The target is a putative restriction endonuclease domain-containing protein from Nocardia cyriacigeorgica, and the sequence shown may be only one domain of it.

Target sequence: MELACLLRDALKAAGRSDLRVLPAVAVRINTAFRTGVIPDIVVVDTDINQTSFAPENVVLAVEIWSPGNTREERDTKIAGYASARVPYLWVVEMPTGKPVTFSGYAMGEHGYRQEVRAAAGETVKAPAPVPIVVNTAELR

Starting minibinder, 66 residues: GLKYPIPASAITPEEIARLRKFGRFEYDPKKGKYEVRPKDVAHKPESDDEWRDFELLAELLRLFAQ

Computed backbone of the complex, before any changes:
């Protein structure tokens, strides 16, 4: 279940049928350097029958980080989202033997601002194109 | 990184060899499926053919996402 279902439910409740939740889409995050990413989950504002998506159509990117990902790999993807000015970024960390954490970012004038951070079963209102509440206890 | 279970009947070894540039494939013989995840990096395909393979990986994962 998890984040994709949460997002779909929130979009439906807000009447935002123009927004679609997709897993594993290819995003052309930097066209000048032919750079692509595959976010774990995205919310897009365009027709979904495409082989890859332009970054200006990505409203929210969700990254789920588990053990085995290096910090450099993570930083490179985040830099791509920031350079493309993707409006919202969520980062969920699932370290082995530690509580799940959620961090919600919104794009500001000088890059991402962390608007919320939650852990250990906390509930927060996430930065998003619609009202949405995230409970970290439900992210397992 | 999310993992995607892909039936071994849905993909050939030749396709796996091409797509391993962009994803990790771990076979589970008990289930007859690959556990597949995209590499958690920004990718720089060097040709139109590699870009198509990158897009095919994403389409494959999306087809078998739940």
């Amino acid at each position: 279940m998890e984040l994709a279902c949460l997002l779909r439910d929130a979009l439906k409740a807000a009447g935002r049928s123009d927004l679609r939740v997709l897993p594993a889409v290819a995003v052309r995050i930097n066209t000048a350097f032919r750079t692509g990413v595959i976010p774990d989950i995205v919310v897009v504002d365009t027709d979904i029958n495409q082989t890859s998506f332009a970054p200006e159509n990505v409203v929210l990117a969700v990254e789920i980080w588990s053990p085995g990902n290096t910090r450099e790999e993570r930083d490179t993807k985040i830099a791509g989202y920031a350079s493309a000015r993707v409006p919202y970024l969520w980062v969920v960390e699932m370290p082995t033997g530690k509580p799940v954490t959620f961090s919600g970012y919104a794009m500001g004038e000088h890059g991402y601002r962390q608007e919320v951070r939650a852990a250990a079963g906390e509930t927060v209102k996430a930065p998003a194109p619609v009202p949405i509440v995230v409970n970290t206890a439900e992210l397992r | 990184g999310l993992k995607y279970p892909i039936p071994a009947s849905a993909i050939t070894p030749e396709e796996i060899a091409r797509l391993r540039k962009f994803g990790r494939f771990e076979y589970d013989p008990k289930k007859g499926k690959y556990e597949v995840r995209p590499k958690d990096v920004a990718h720089k395909p060097e040709s139109d053919d590699e870009w198509r393979d990158f897009e095919l990986l994403a389409e494959l994962l999306r087809l078998f996402a739940q």

The site spans strands and loops around target residues P23 to A26 and R34 to D40, bordered by T51 and S52, I64 and N69, and a helix bearing E73 and K77. The binder meets it with its N-terminus, its second helix and the loop leading into that helix. All structures, and all gains or losses in binding, are computed rather than measured. Each design modifies the working design, the best so far. Substitutions always refer to the binder.

The first design is D40K+E46K. Binder D40 forms a salt bridge with target K77 and a hydrogen bond with N69 but lies near the like-charged E63, while binder E46 only grazes target R34. In this model, the pair appears to leave binding no better or worse. K40 bridges to target D40 and E63 but now faces the positive K77, and K46 makes no lasting contact. In surroundings of mixed charge, reversal probably trades one attraction and repulsion for another. The working design stays.

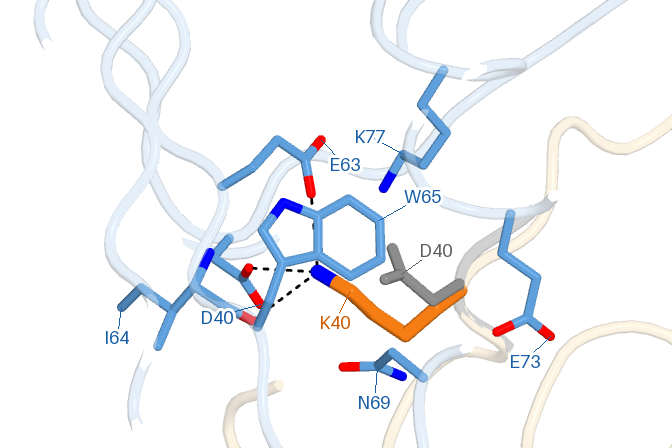
D40K, with the old side chain in gray, the new one in orange and target residues, including D40, E63 and K77, in blue. Throughout, dashed lines are the polar contacts of just the one model drawn; the text follows the consensus of the predictions, so the two can differ.

In P38M+E55K+A58E+R62I, binder P38 starts against target I38, E55 hydrogen-bonds to T51 and S52, A58 nestles against V25, A26 and I38, and R62 rests on P23. When these substitutions are introduced, predicted binding is greatly weakened, and the binder has no reliable placement. Forcing a charged glutamate into the tight, nonpolar space at position 58 is one plausible cause.

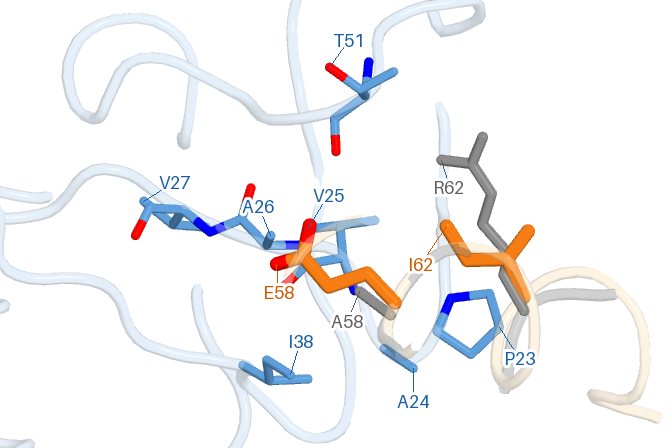
A58E and R62I laid onto the earlier design's pose, near target P23 to V27, I38 and T51.

D40E+L61M lengthens the binder acid that pairs with target K77 and replaces a leucine lying on target A24. Swapped into the working design, it does not appreciably alter modelled binding. E40 loses the K77 and N69 contacts and remains near E63, while M61 reaches I38 as well as A24. A small loss and gain may cancel, and the substitutions are not kept.

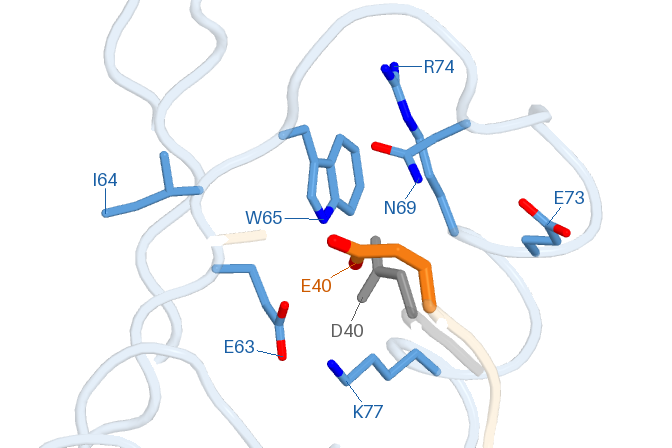
D40E among target E63, N69 and K77.

Y4F+E55Q removes the hydroxyl from a binder ring on target A24 and the charge from the partner of target T51 and S52. Predicted binding declines. Both new residues keep those contacts, although the backbone of binder G1 exchanges its hydrogen bond to target D40 for one to N69. The hydroxyl or the charge may matter, but the contacts do not say which.

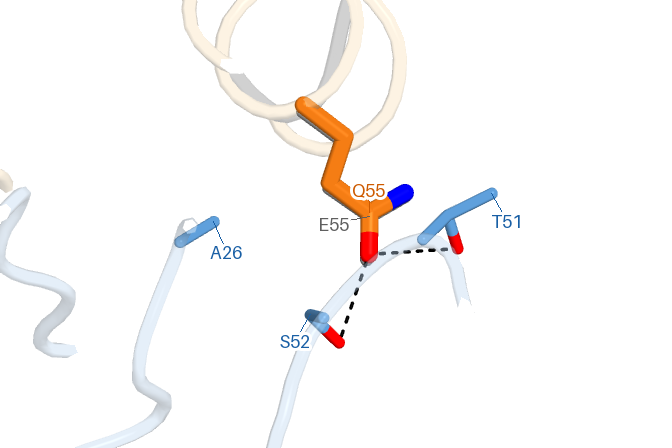
E55Q beside target A26, T51 and S52.

Y4D+A65G alters two binder residues that cover target A24 and P23, respectively. In this model, it appears to leave the binder far worse at binding, and no trustworthy complex emerges. Both substitutions remove nonpolar surface from the same patch, and the aspartate may also be repelled by target D40.

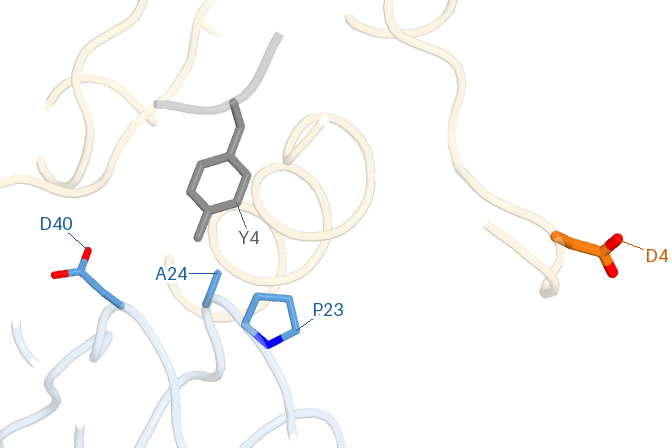
Y4D laid onto the earlier design's pose, with target P23, A24 and D40.

In G1Y+V41K+E55K+A58S, binder G1 initially bonds through its backbone to target D40 and I64, V41 touches E73, E55 bonds to T51 and S52, and A58 meets V25, A26 and I38. With these in place, computed binding is weakened. Y1 keeps the I64 bond and touches S66, and K41 stays on E73. K55 loses both hydrogen bonds, while S58 bonds to the backbone of A24 and A26 but leaves I38. The losses along the helix may outweigh the new contacts.

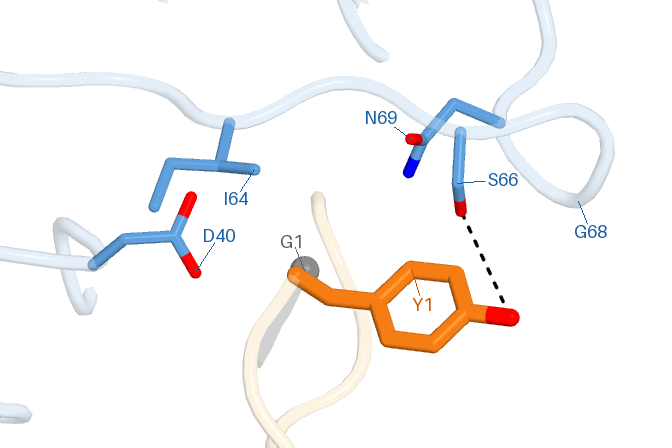
G1Y near target D40, I64, S66 and N69.

K44Q+A58L changes a binder lysine that skims target F33 to T35 and enlarges the alanine against V25, A26 and I38. The change sharply impairs predicted binding. Q44 meets R34 and L58 keeps the alanine's neighbors, but binder H43 loses its backbone bond to target G36, and binder W51 leaves R28 and T35. The leucine probably shifts the helix, disturbing contacts some distance away.

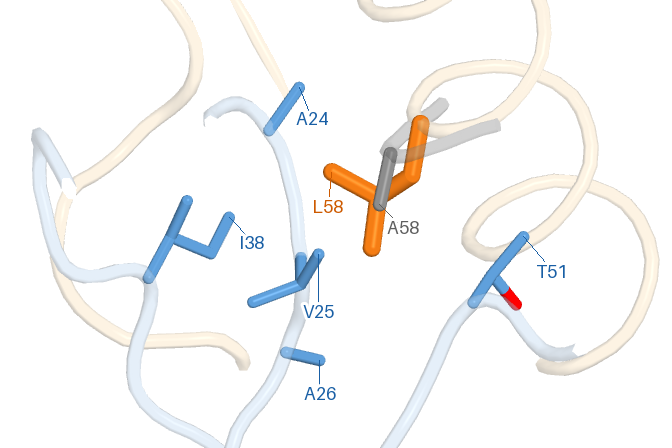
A58L against target A24, V25, A26, I38 and T51.

V41R+Q66N replaces the binder valine on target E73 and a terminal glutamine with no stable partner. Predicted binding improves. R41 still lies on E73, and neighboring binder A42 now touches target T76 and hydrogen-bonds to it through its backbone, although binder D40 loses its bond to N69. Since N66 makes no contact, a positive side chain beside a glutamate is the likelier, though unproven, explanation. Both substitutions enter the working design.

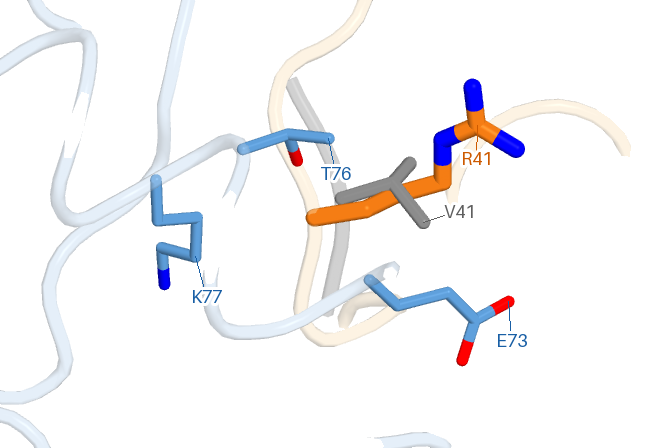
V41R beside target E73, T76 and K77.

S47Q+E55D enlarges a binder serine at the fringe of target R34 and shortens the glutamate bonded to T51 and S52. In this model, binding appears much worse, with no dependable pose. Aspartate retains the charge but may lack the reach for those hydroxyls, though a contribution from Q47 cannot be excluded.

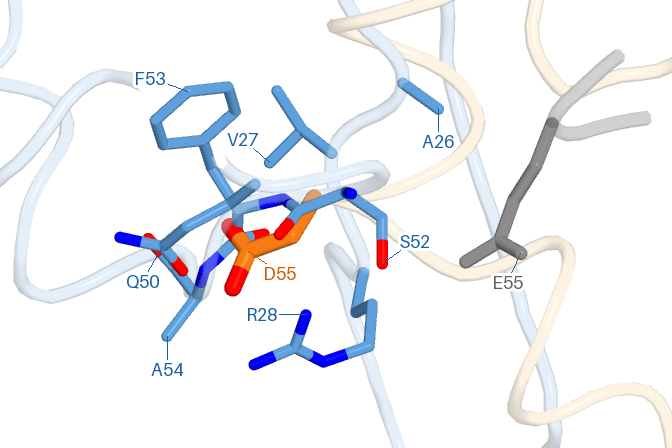
E55D laid onto the earlier design's pose, near target A26, R28 and S52.

In D40E+D48N+R52N+A65P, binder D40 and D48 begin with salt bridges to target K77 and R34, R52 brushes T51, and A65 covers P23. When these are introduced, modelled binding is weakened. E40 switches to R74 while lying near target D40 and E63, N48 keeps only a hydrogen bond to R34, and N52 and P65 make no lasting contact. Because D40E was tolerated earlier, albeit with another partner, the lost R34 salt bridge and P23 contact are likelier causes.

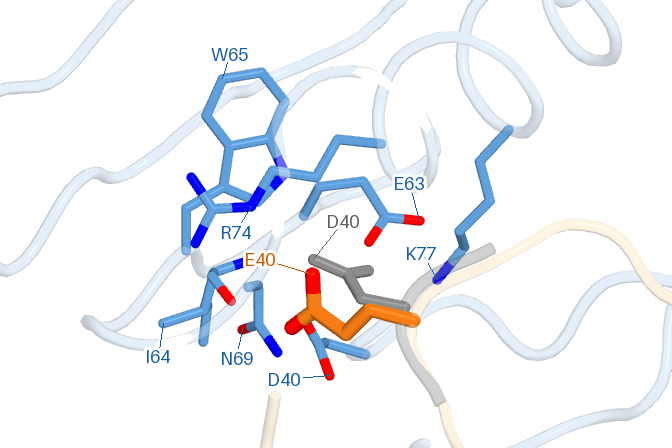
D40E among target D40, E63, R74 and K77.

Y4P+F54Y changes the binder tyrosine on target A24 and the phenylalanine lying across A26, G36, V37 and I38. The pair severely impairs predicted binding, leaving the binder's position uncertain. Proline removes a ring and a backbone hydrogen-bond donor from a binder strand, while Y54 adds a hydroxyl to a largely nonpolar contact. Either could be responsible.

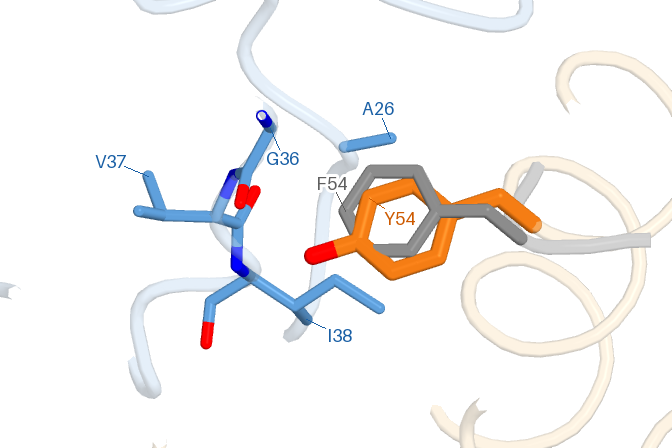
F54Y with target A26, G36, V37 and I38.

In D40L+A42V+K44R+A58L, binder D40 starts paired with target K77, A42 sits on T76, K44 skims F33 to T35, and A58 occupies its niche by V25, A26 and I38. Computed binding declines steeply. L40 moves to E73 and T76, V42 takes the G36 backbone bond that binder H43 loses, R44 meets F33, and L58 trades V25 for T51. The loop appears to have slipped along the target. This repeated loss of the H43 bond with A58L suggests crowding, though the missing salt bridge may contribute.

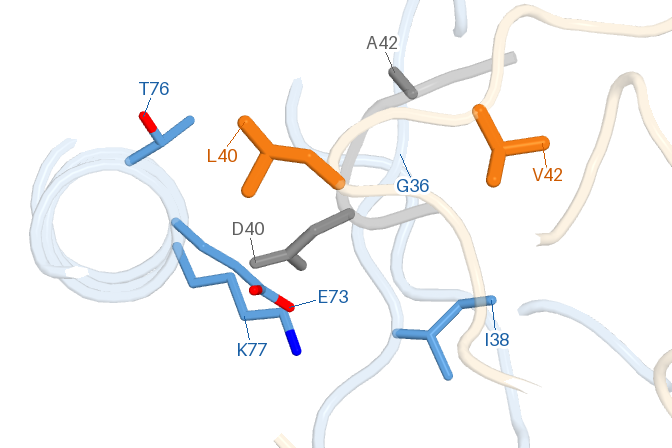
D40L and A42V near target G36, E73, T76 and K77, with the old binder laid onto the new pose.

G1S+A42V alters the binder glycine bonded to the backbone of target I64 and the alanine on T76. In this model, it appears to make the binder better at binding. S1 preserves the I64 bond. V42 gives up the hydrogen bond to T76 but fits against V37, T76 and K77, and the backbone of binder E46 gains a bond to R34. Valine probably fills this space more fully, so it is unlikely to have caused the preceding decline alone. Both substitutions are carried forward.

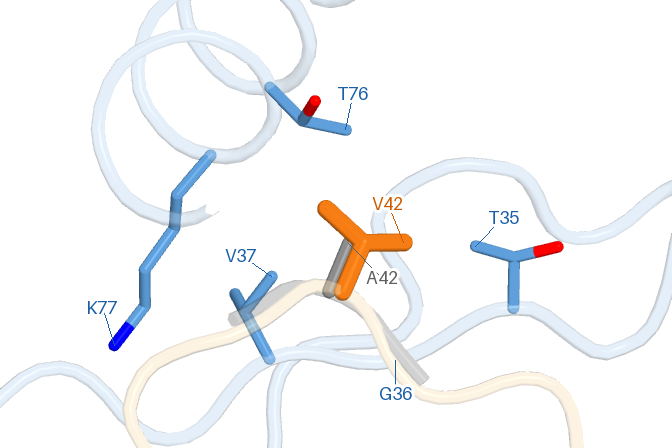
A42V beside target V37, T76 and K77.

K44R+N66D replaces a binder lysine in glancing contact with target R34 and T35 and the unengaged terminal asparagine. Predicted binding is left essentially unchanged. R44 settles on T35 and D66 finds no partner, suggesting that both positions are peripheral. The working design is retained.

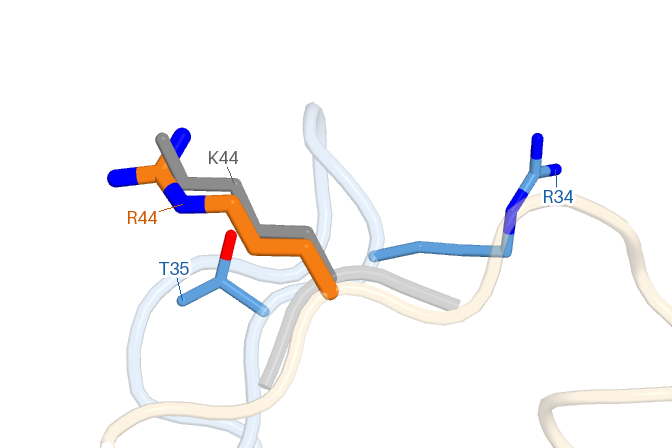
K44R beside target R34 and T35.

In H43Y+E55V+L57Q+R62Y, binder H43 initially bonds to the backbone of target G36, E55 bonds to T51 and S52, L57 grazes I38, and R62 both covers P23 and bonds to the backbone of I48. Together, the substitutions greatly impair modelled binding. Y43 keeps its backbone bond and adds contact with I38, but V55 cannot make the glutamate's hydrogen bonds, Q57 loses touch, and Y62 moves to L22 and V25. Binder A58 also leaves V25 and I38, suggesting that the helix has lost its seating.

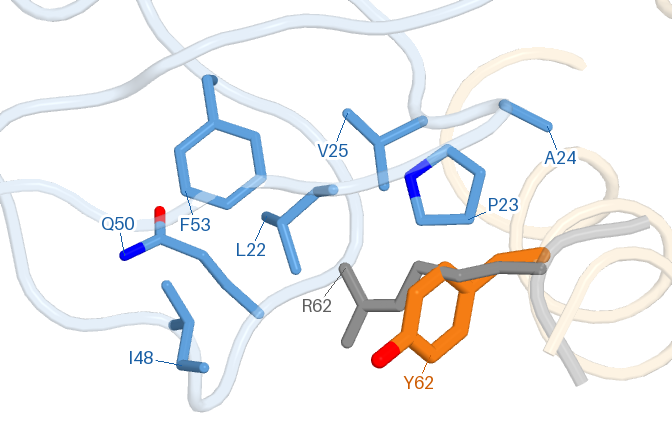
R62Y among target L22, P23, V25 and I48.

K33V+Y34W+K39F+K44R changes three binder residues with no lasting target contact, along with the lysine skimming target R34 and T35. Predicted binding improves. V33, W34 and F39 remain unengaged, R44 rests on T35, and binder D40 gains contact with target W65. These contacts hardly explain the gain. K44R made no difference alongside N66D, so the other substitutions may act indirectly by steadying the binder's strand and loop. All are adopted.

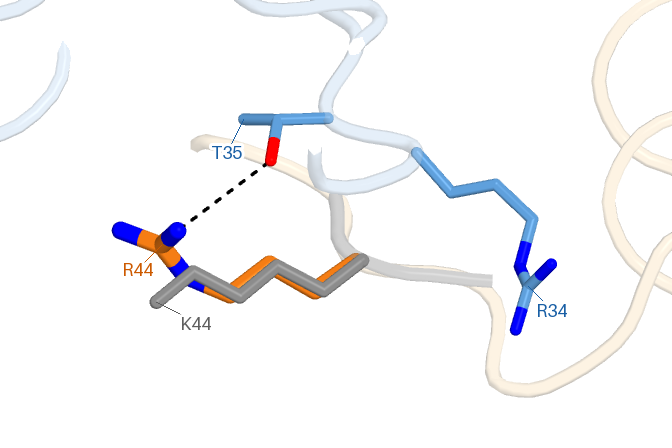
K44R with target R34 and T35.

This last design is the best overall, combining G1S+K33V+Y34W+K39F+V41R+A42V+K44R+Q66N. It is predicted to bind far better than the starting design, with a confidently modelled interface in which binder R41 forms a salt bridge with target E73.

Final sequence: SLKYPIPASAITPEEIARLRKFGRFEYDPKKGVWEVRPFDRVHRPESDDEWRDFELLAELLRLFAN

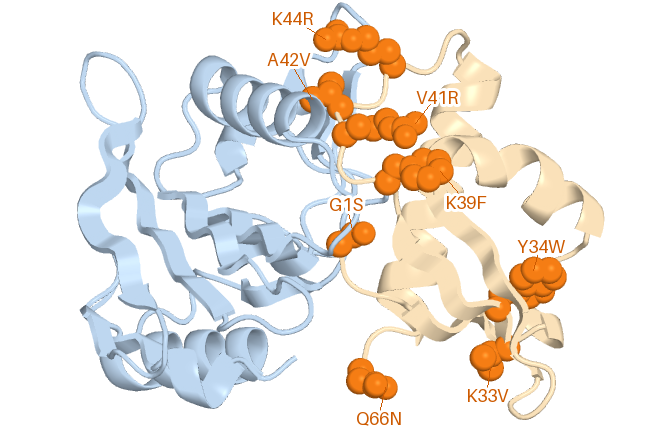
The whole final complex, with the target in pale blue, the binder in pale orange and side chains that differ from the start as orange spheres.

Since substitutions came in groups, preferences at single positions are inferences. The predictions favor a helix seated closely on the target, with aromatic binder W51 and F54 over the stretch from R34 to I38, a small A58 against V25, A26 and I38, and nonpolar cover for P23 and A24 from Y4, L61, A65 and the stem of R62. Around this core, they favor binder E55 reaching target T51 and S52, D48 pairing with R34, R41 pairing with E73, and V42 filling the space by V37, T76 and K77. Backbone bonds from binder positions 1 and 43 to target I64 and G36 hold the edges, while position 40 can tolerate either charge. The changes to avoid, on these predictions, are bulk or polarity at binder position 58, replacement of E55 or Y4, and probably a hydroxyl on F54.